Mutating a minibinder against a penicillinase repressor

The target was a penicillinase repressor from Actinomycetota, or possibly one domain of it. Its binding site was largely helical, with a short stretch of strand and several flanking loops.

Target sequence: MRKEPARRAPGTLEAEVLGVLGNAAEPLTPAEVQAKLADDLAYTTVVTILTRLHDKGAATREKHGRSYRYHAVDDEAGLAARKMAKVLDGEPDRDSVLARFVTQLSDSDEALLRSLLRGKK

Starting 90-residue binder: GEEERERRIEIRIRLEIALIKVRVRARRLRNLPRIFLRIFFGDDDDDDDDADRARDRRAAERVFRNRENALEREESRVERALEEEERAAA

A model of the two together, with the target as the first chain:
């Protein structure tokens, strides 16, 4: 049986929010984070926590309309992958971009991609 | 038949992609506790005046550990499903 974190452990709410961000494949809005939390937290509380995580360097953020989307801080590979995803998202013809990207892979990168798709480490 | 074979190939590819996604998420979650604890709790000093802080630190560690454990179970389920698909194709 799973137990919710106690409210008197303030660091645990920040850990829960960062855990939600770390589990996400893409940056999340505060509403999306709120929806993924086990605790029923007020929207403003979620925003406050996300702001603290960002200010302390545990999360990054990007503008999304009048608010932000947040992501857990990432390593070099994660940052590079996000830049690639942003480029792809900015293009109206995703299929063409992906096809051309594949044709530009080196033989060794192609082999590495095949290895990843076969479920090997 | 041909349709059954194509469906099994599609299922296998979906499982392979799911496994990559789970493993990437798992690696990210494994790195976060160290970063979080250093930023929010600093070094783990055992001074008596920080007993509440030590408790809060352990509670935060448990949050991350629970998420890591859940993701490891998901990874194992996907691995098993992929192995079953590979055996069925043999």
């Amino acid at each position: 049986m799973r137990k919710e974190p106690a409210r008197r452990a303030p660091g645990t709410l920040e850990a829960e929010v960062l855990g939600v961000l770390g589990n996400a494949a893409e940056p999340l809005t505060p509403a999306e984070v709120q929806a993924k939390l086990a605790d029923d937290l007020a929207y403003t509380t979620v925003v406050t926590i996300l702001t603290r995580l960002h200010d302390k360097g545990a999360a990054t953020r990007e503008k999304h309309g009048r608010s932000y989307r947040y992501h857990a801080v990432d390593d070099e590979a994660g940052l590079a992958a996000r830049k690639m995803a942003k480029v792809l998202d900015g293009e109206p013809d995703r299929d063409s971009v992906l096809a051309r990207f594949v044709t530009q892979l080196s033989d060794s990168d192609e082999a590495l991609l095949r290895s990843l798709l076969r479920g090997k480490k | 038949g041909e349709e059954e074979r194509e469906r099994r190939i599609e299922i296998r590819i979906r499982l392979e992609i799911a496994l990559i996604k789970v493993r990437v998420r798992a690696r990210r979650l494994r790195n976060l506790p160290r970063i979080f604890l250093r930023i929010f709790f600093g070094d783990d000093d055992d001074d008596d005046d920080d007993a509440d802080r030590a408790r809060d630190r352990r509670a935060a560690e448990r949050v991350f550990r629970n998420r890591e454990n859940a993701l490891e179970r998901e990874e194992s389920r996907v691995e098993r499903a992929l192995e079953e698909e590979e055996r069925a194709a043999a």

Two binder helices met the target helix that runs through Ala15, Leu18, Gly19 and Gly22. The first also reached target Leu53, Lys56, Ala72 and Leu117. All structures and outcomes here came from computational prediction, with no experimental testing. Each round mutated the best design so far, called the parent sequence.

1. F64M came out far behind in the prediction. Binder Phe64 had rested against target Ala15 and Leu18, and with methionine the binder could not be placed reliably. A flexible chain was probably a poor substitute for a broad ring on this hydrophobic patch.

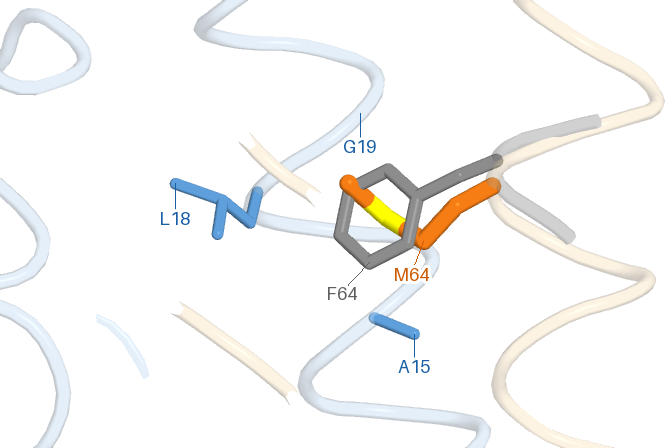
F64M, with the old side chain in gray, the new one in orange, and target Ala15, Leu18 and Gly19 in blue. Only one of the repeated predictions is pictured each time, with dashes for its possible hydrogen bonds; some don't hold up in repeat predictions, and the text doesn't count them.

2. L29M improved the modelled interface and was kept. Binder Leu29 had touched target Gly22, whereas methionine also reached Gly19 and Asn23. Glycines leave a helix surface exposed, and the longer, unbranched side chain may have lain along it more easily.

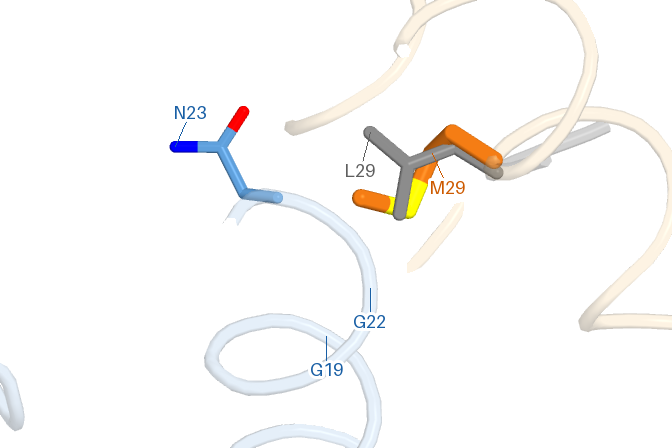
L29M beside target Gly19, Gly22 and Asn23.

3. I39N/A51E/R67F came out ahead in the prediction and became the parent sequence. Binder Asn39 formed hydrogen bonds with target Lys56 and gave up target Ala58, which binder Ile35 picked up. Binder Phe67 covered target Gly19 and Val20, as arginine had, and extended to Glu16 and Asn23. Binder position 51 made no lasting contact either way. The hydrogen bonds and the ring were both plausible contributors, but neither was tested alone.

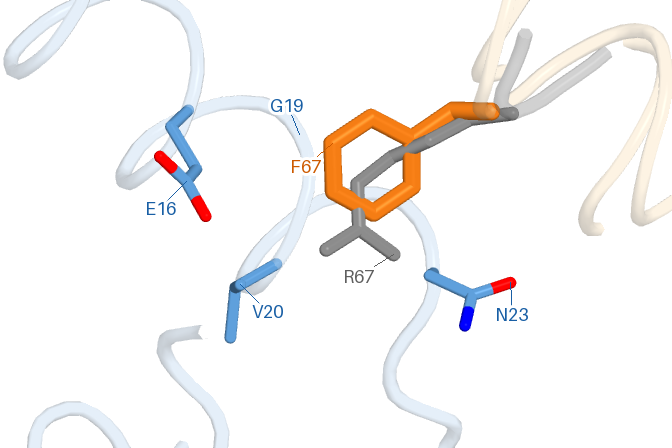
R67F with target Glu16, Gly19, Val20 and Asn23.

4. E16Q/L32N/D56S was expected to be a much weaker binder. In the parent sequence, binder Glu16 had touched target Leu117 and Arg118, binder Leu32 had met target Leu18 and Ala72, and binder Asp56 had met target Pro10. The variant had no dependable binding geometry, and this round alone could not identify the cause.

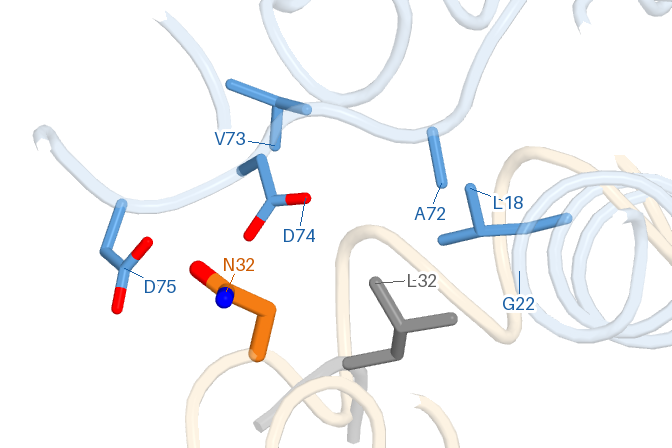
L32N laid onto the earlier pose, near target Leu18, Ala72 and Val73.

5. N66R left the prediction about level and was not adopted. Binder Asn66 had lacked a steady partner, while arginine formed a salt bridge with target Glu16. Meanwhile the backbone of binder Asn39 lost its hydrogen bond to target Lys56, perhaps offsetting the gain.

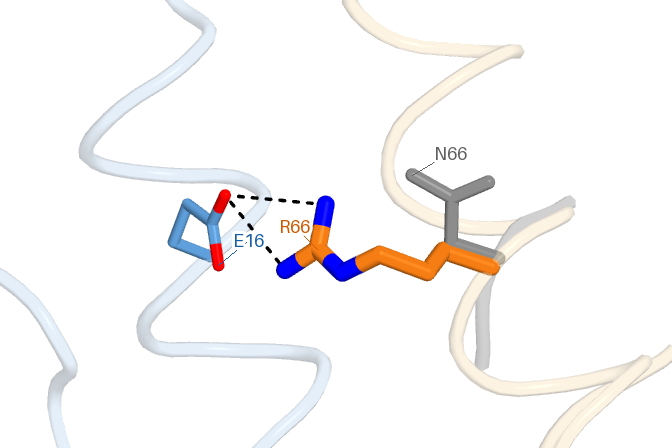
N66R next to target Glu16.

6. With R28Q/L32R/L82T, the modelled interface deteriorated severely, leaving no convincing complex. Binder Arg28 had hydrogen-bonded to the target backbone at Gly22 and Ala24, leaned on His71 and paired with Asp74. Glutamine removed its charge, while binder Arg32 brought a charge to the hydrophobic spot by target Leu18 and Ala72. Either could have hurt. Binder Leu82 had made no regular contact.

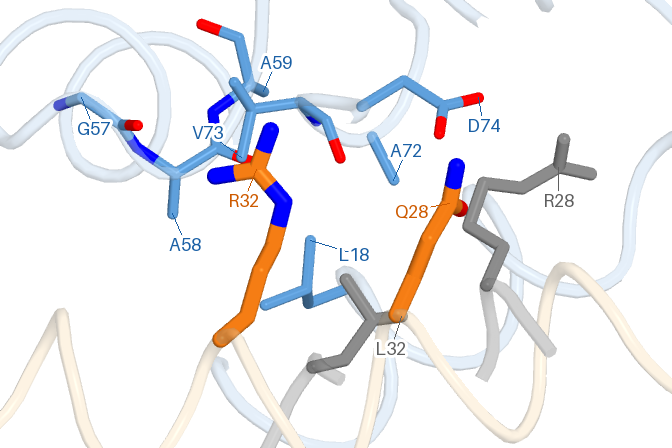
R28Q/L32R superimposed on the earlier pose, with target Leu18, Ala72 and Asp74.

7. L32N/I35N/D56S fell far behind in the prediction, with no reliable placement. Binder Leu32 and Ile35 had covered a nonpolar strip of target Leu18, Ala72, Ala58 and Val73, and binder Asp56 had touched target Pro10. Polar amides probably suited that strip badly, although the mutations' effects could not be separated.

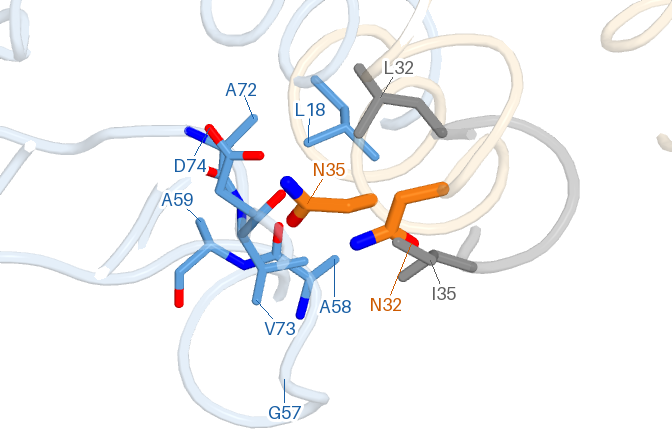
L32N/I35N laid onto the earlier pose, by target Leu18, Ala58, Ala72 and Val73.

8. F40W was expected to bind about as well as the parent sequence, which stayed in place. Binder Trp40 touched target Glu14, Arg52, Leu53 and Lys56, just as phenylalanine had. There seemed to be room for the larger ring, but it found no new partner.

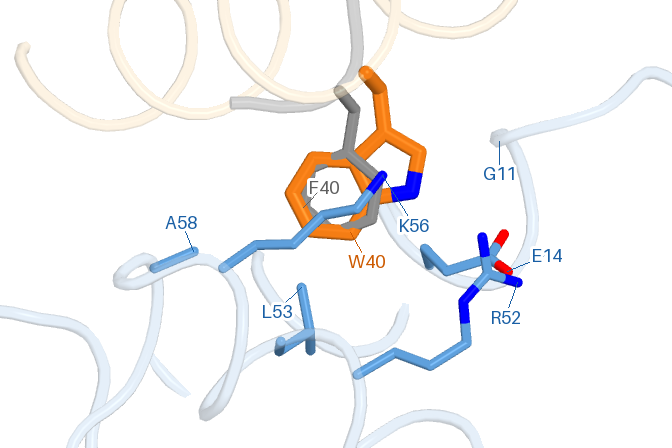
F40W among target Glu14, Arg52, Leu53 and Lys56.

9. L32N alone made the modelled interface deteriorate sharply. Without binder Leu32 against target Leu18 and Ala72, no trustworthy bound arrangement emerged. Asparagine is close to leucine in size, so the likely problem was burying an amide without hydrogen-bond partners. This mutation could have been enough to explain rounds 4 and 7.

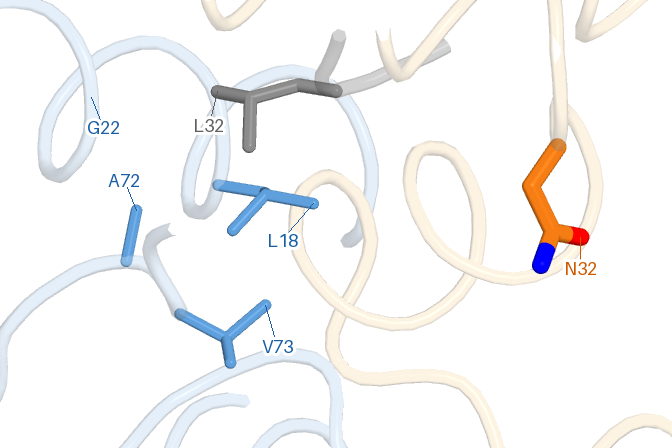
L32N overlaid on the earlier pose, with target Leu18, Gly22, Ala72 and Val73.

10. E16Q/F40W/N66R was expected to be a stronger binder and was carried forward. Binder Gln16 stayed on target Leu117 and Arg118, binder Trp40 kept phenylalanine's partners, and binder Arg66 formed the salt bridge to target Glu16. Binder Asn39 lost its own backbone's hydrogen bond to target Lys56, and binder Phe67 left target Asn23. Since F40W and N66R had each been neutral, the gain may have come from E16Q or from the combination. The contacts did not settle which.

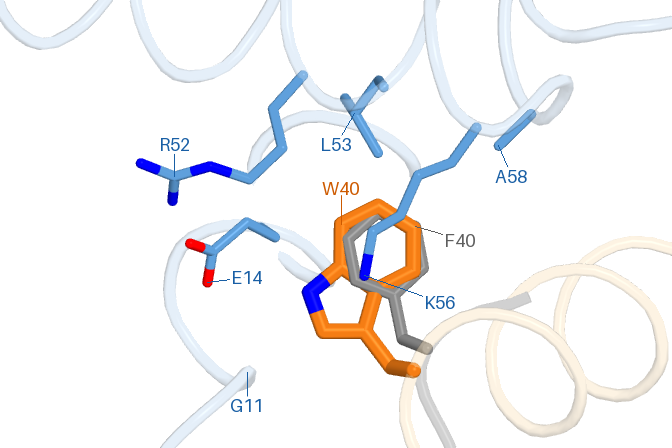
F40W beside target Glu14, Arg52, Leu53 and Lys56.

11. L32N, applied to the new parent sequence, again came out far behind in the prediction. Binder Leu32 had still sat on target Leu18 and Ala72, and the variant could not be positioned with confidence. The newly adopted mutations did not make up for losing it.

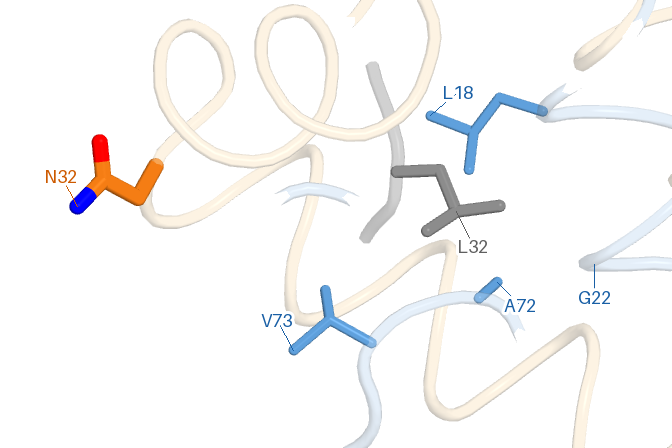
L32N placed on the earlier pose, near target Leu18, Gly22 and Ala72.

12. I20L/F36I/A59F caused a large deterioration of the modelled interface. Binder Phe36 had spanned target Gly11, Glu14, Ala15, Leu18 and Leu53, but isoleucine reached only Leu18. Binder Leu20 retained target Leu116, and binder Phe59 rested on target Thr12, which alanine had grazed. Binder Gln16, Arg28 and Leu32 also lost target Arg118, His71 and Leu18, respectively. Removing the ring at position 36 was the likeliest cause, though it was not isolated.

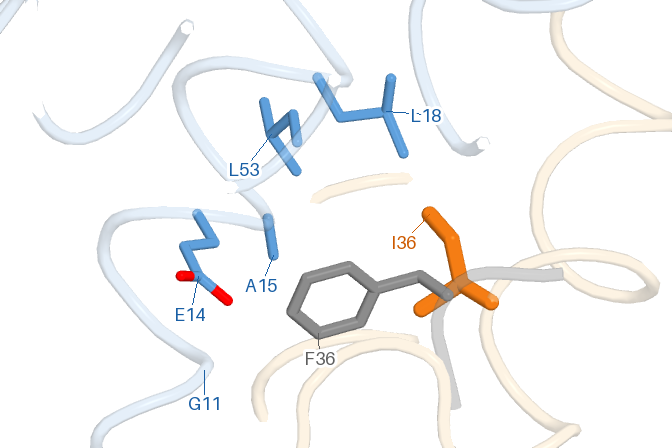
F36I with target Gly11, Glu14, Ala15, Leu18 and Leu53.

13. R25H was expected to be a far weaker binder. Binder Arg25 had hydrogen-bonded to the backbone of target Asn23, whereas histidine simply lay against target Ala25, presumably too short to make that bond. Binder Arg28 gained packing with target Gly22 and a hydrogen bond to His71, which did not compensate.

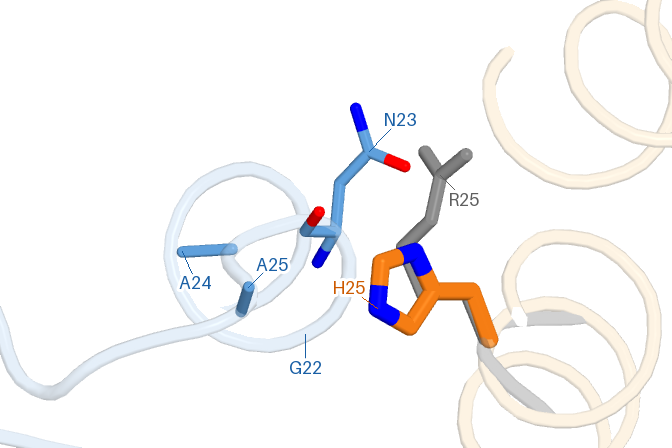
R25H alongside target Gly22, Asn23, Ala24 and Ala25.

14. The prediction put I17V/L32M/F67H far behind. Binder Val17 only brushed target Leu117, where isoleucine had packed. However, binder Met32 kept target Leu18 and Ala72, binder His67 kept target Gly19 and Val20, and binder Leu71 gained target Asn23. These modest contact changes did not explain so large a drop.

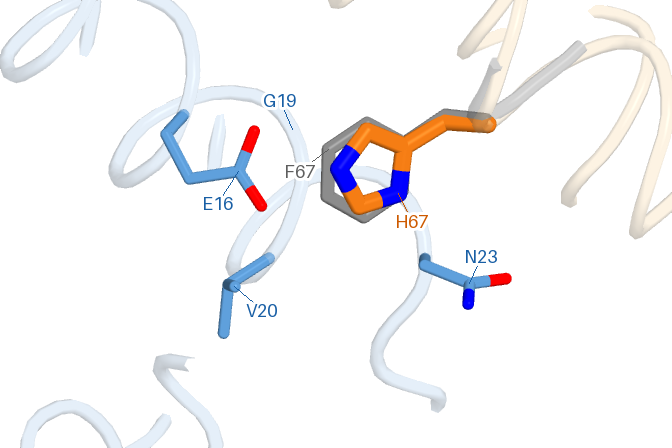
F67H near target Glu16, Gly19, Val20 and Asn23.

15. A60V left the modelled interface about as good as before and was not retained. Binder Ala60 had skimmed target Thr12 and Ala15, while valine settled against Gly11 and Thr12. Closer packing at this end of the target helix apparently added little.

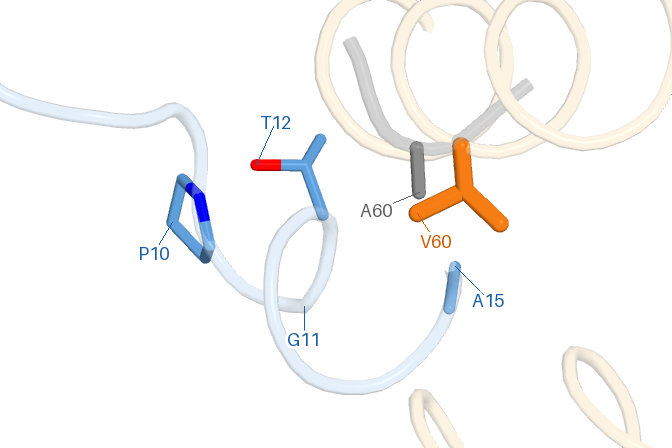
A60V by target Pro10, Gly11, Thr12 and Ala15.

16. With R28Q/M29L/R66H, the design was expected to be a much weaker binder. Binder Gln28 hydrogen-bonded to the backbone of target Val73, replacing arginine's network with Gly22, Ala24, His71 and Asp74. Binder Leu29 no longer reached target Gly19, and binder His66 lost the salt bridge to target Glu16. Reversing round 2 probably cost something, but each mutation's share was unknown.

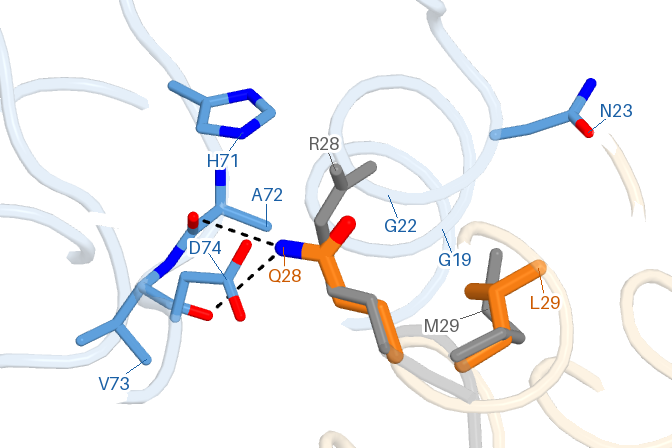
R28Q/M29L with target Gly19, Gly22, His71, Val73 and Asp74.

17. V63P/F64Q/F67P came out far behind in the prediction and gave no credible complex. Binder Val63, Phe64 and Phe67 had together covered target Ala15, Glu16, Leu18, Gly19 and Val20. Proline lacks the backbone amide hydrogen that a helix needs, so the prolines may have distorted the second helix while glutamine removed hydrophobic cover.

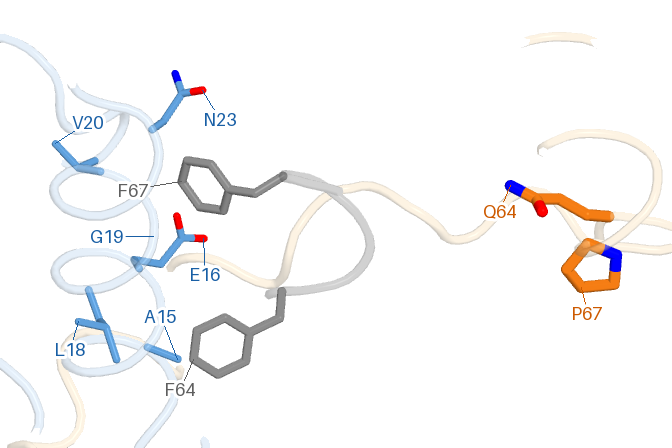
F64Q/F67P laid onto the earlier pose, with target Ala15, Leu18, Gly19 and Val20.

The best design came from round 10. It carried E16Q/L29M/I39N/F40W/A51E/N66R/R67F and came out far ahead of the start, with a confidently predicted interface.

Final sequence: GEEERERRIEIRIRLQIALIKVRVRARRMRNLPRIFLRNWFGDDDDDDDDEDRARDRRAAERVFRRFENALEREESRVERALEEEERAAA

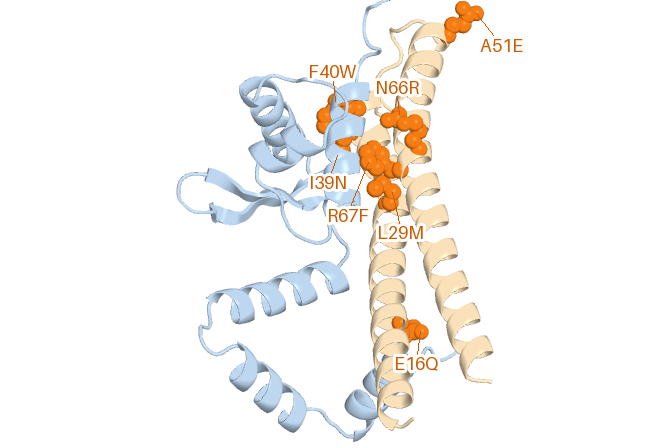
The final complex, with the target in pale blue, the binder in pale orange, and side chains that differ from the start as orange spheres.

Against this target, the predictions favored hydrophobic cover around its Ala15 and Leu18, supplied by leucine at binder position 32 and aromatic rings at 36 and 64. Single mutations supported binder Leu32 and Phe64, while the case for Phe36 was indirect. Methionine at binder position 29 suited the target's glycines, and position 40 accepted phenylalanine or tryptophan. Binder Gln16, Asn39 and Phe67 were favored as parts of combinations.

Around that core, the predictions favored long, charged donors: binder Arg25 for the target backbone at Asn23 and, less certainly, binder Arg28 for the nearby backbone and target Asp74. They argued against polar residues at binder position 32, histidine at 25, losing the core rings and, probably, prolines in the second helix. An extra contact at the rim, as at binder position 60 or 66, was not enough alone to raise predicted affinity.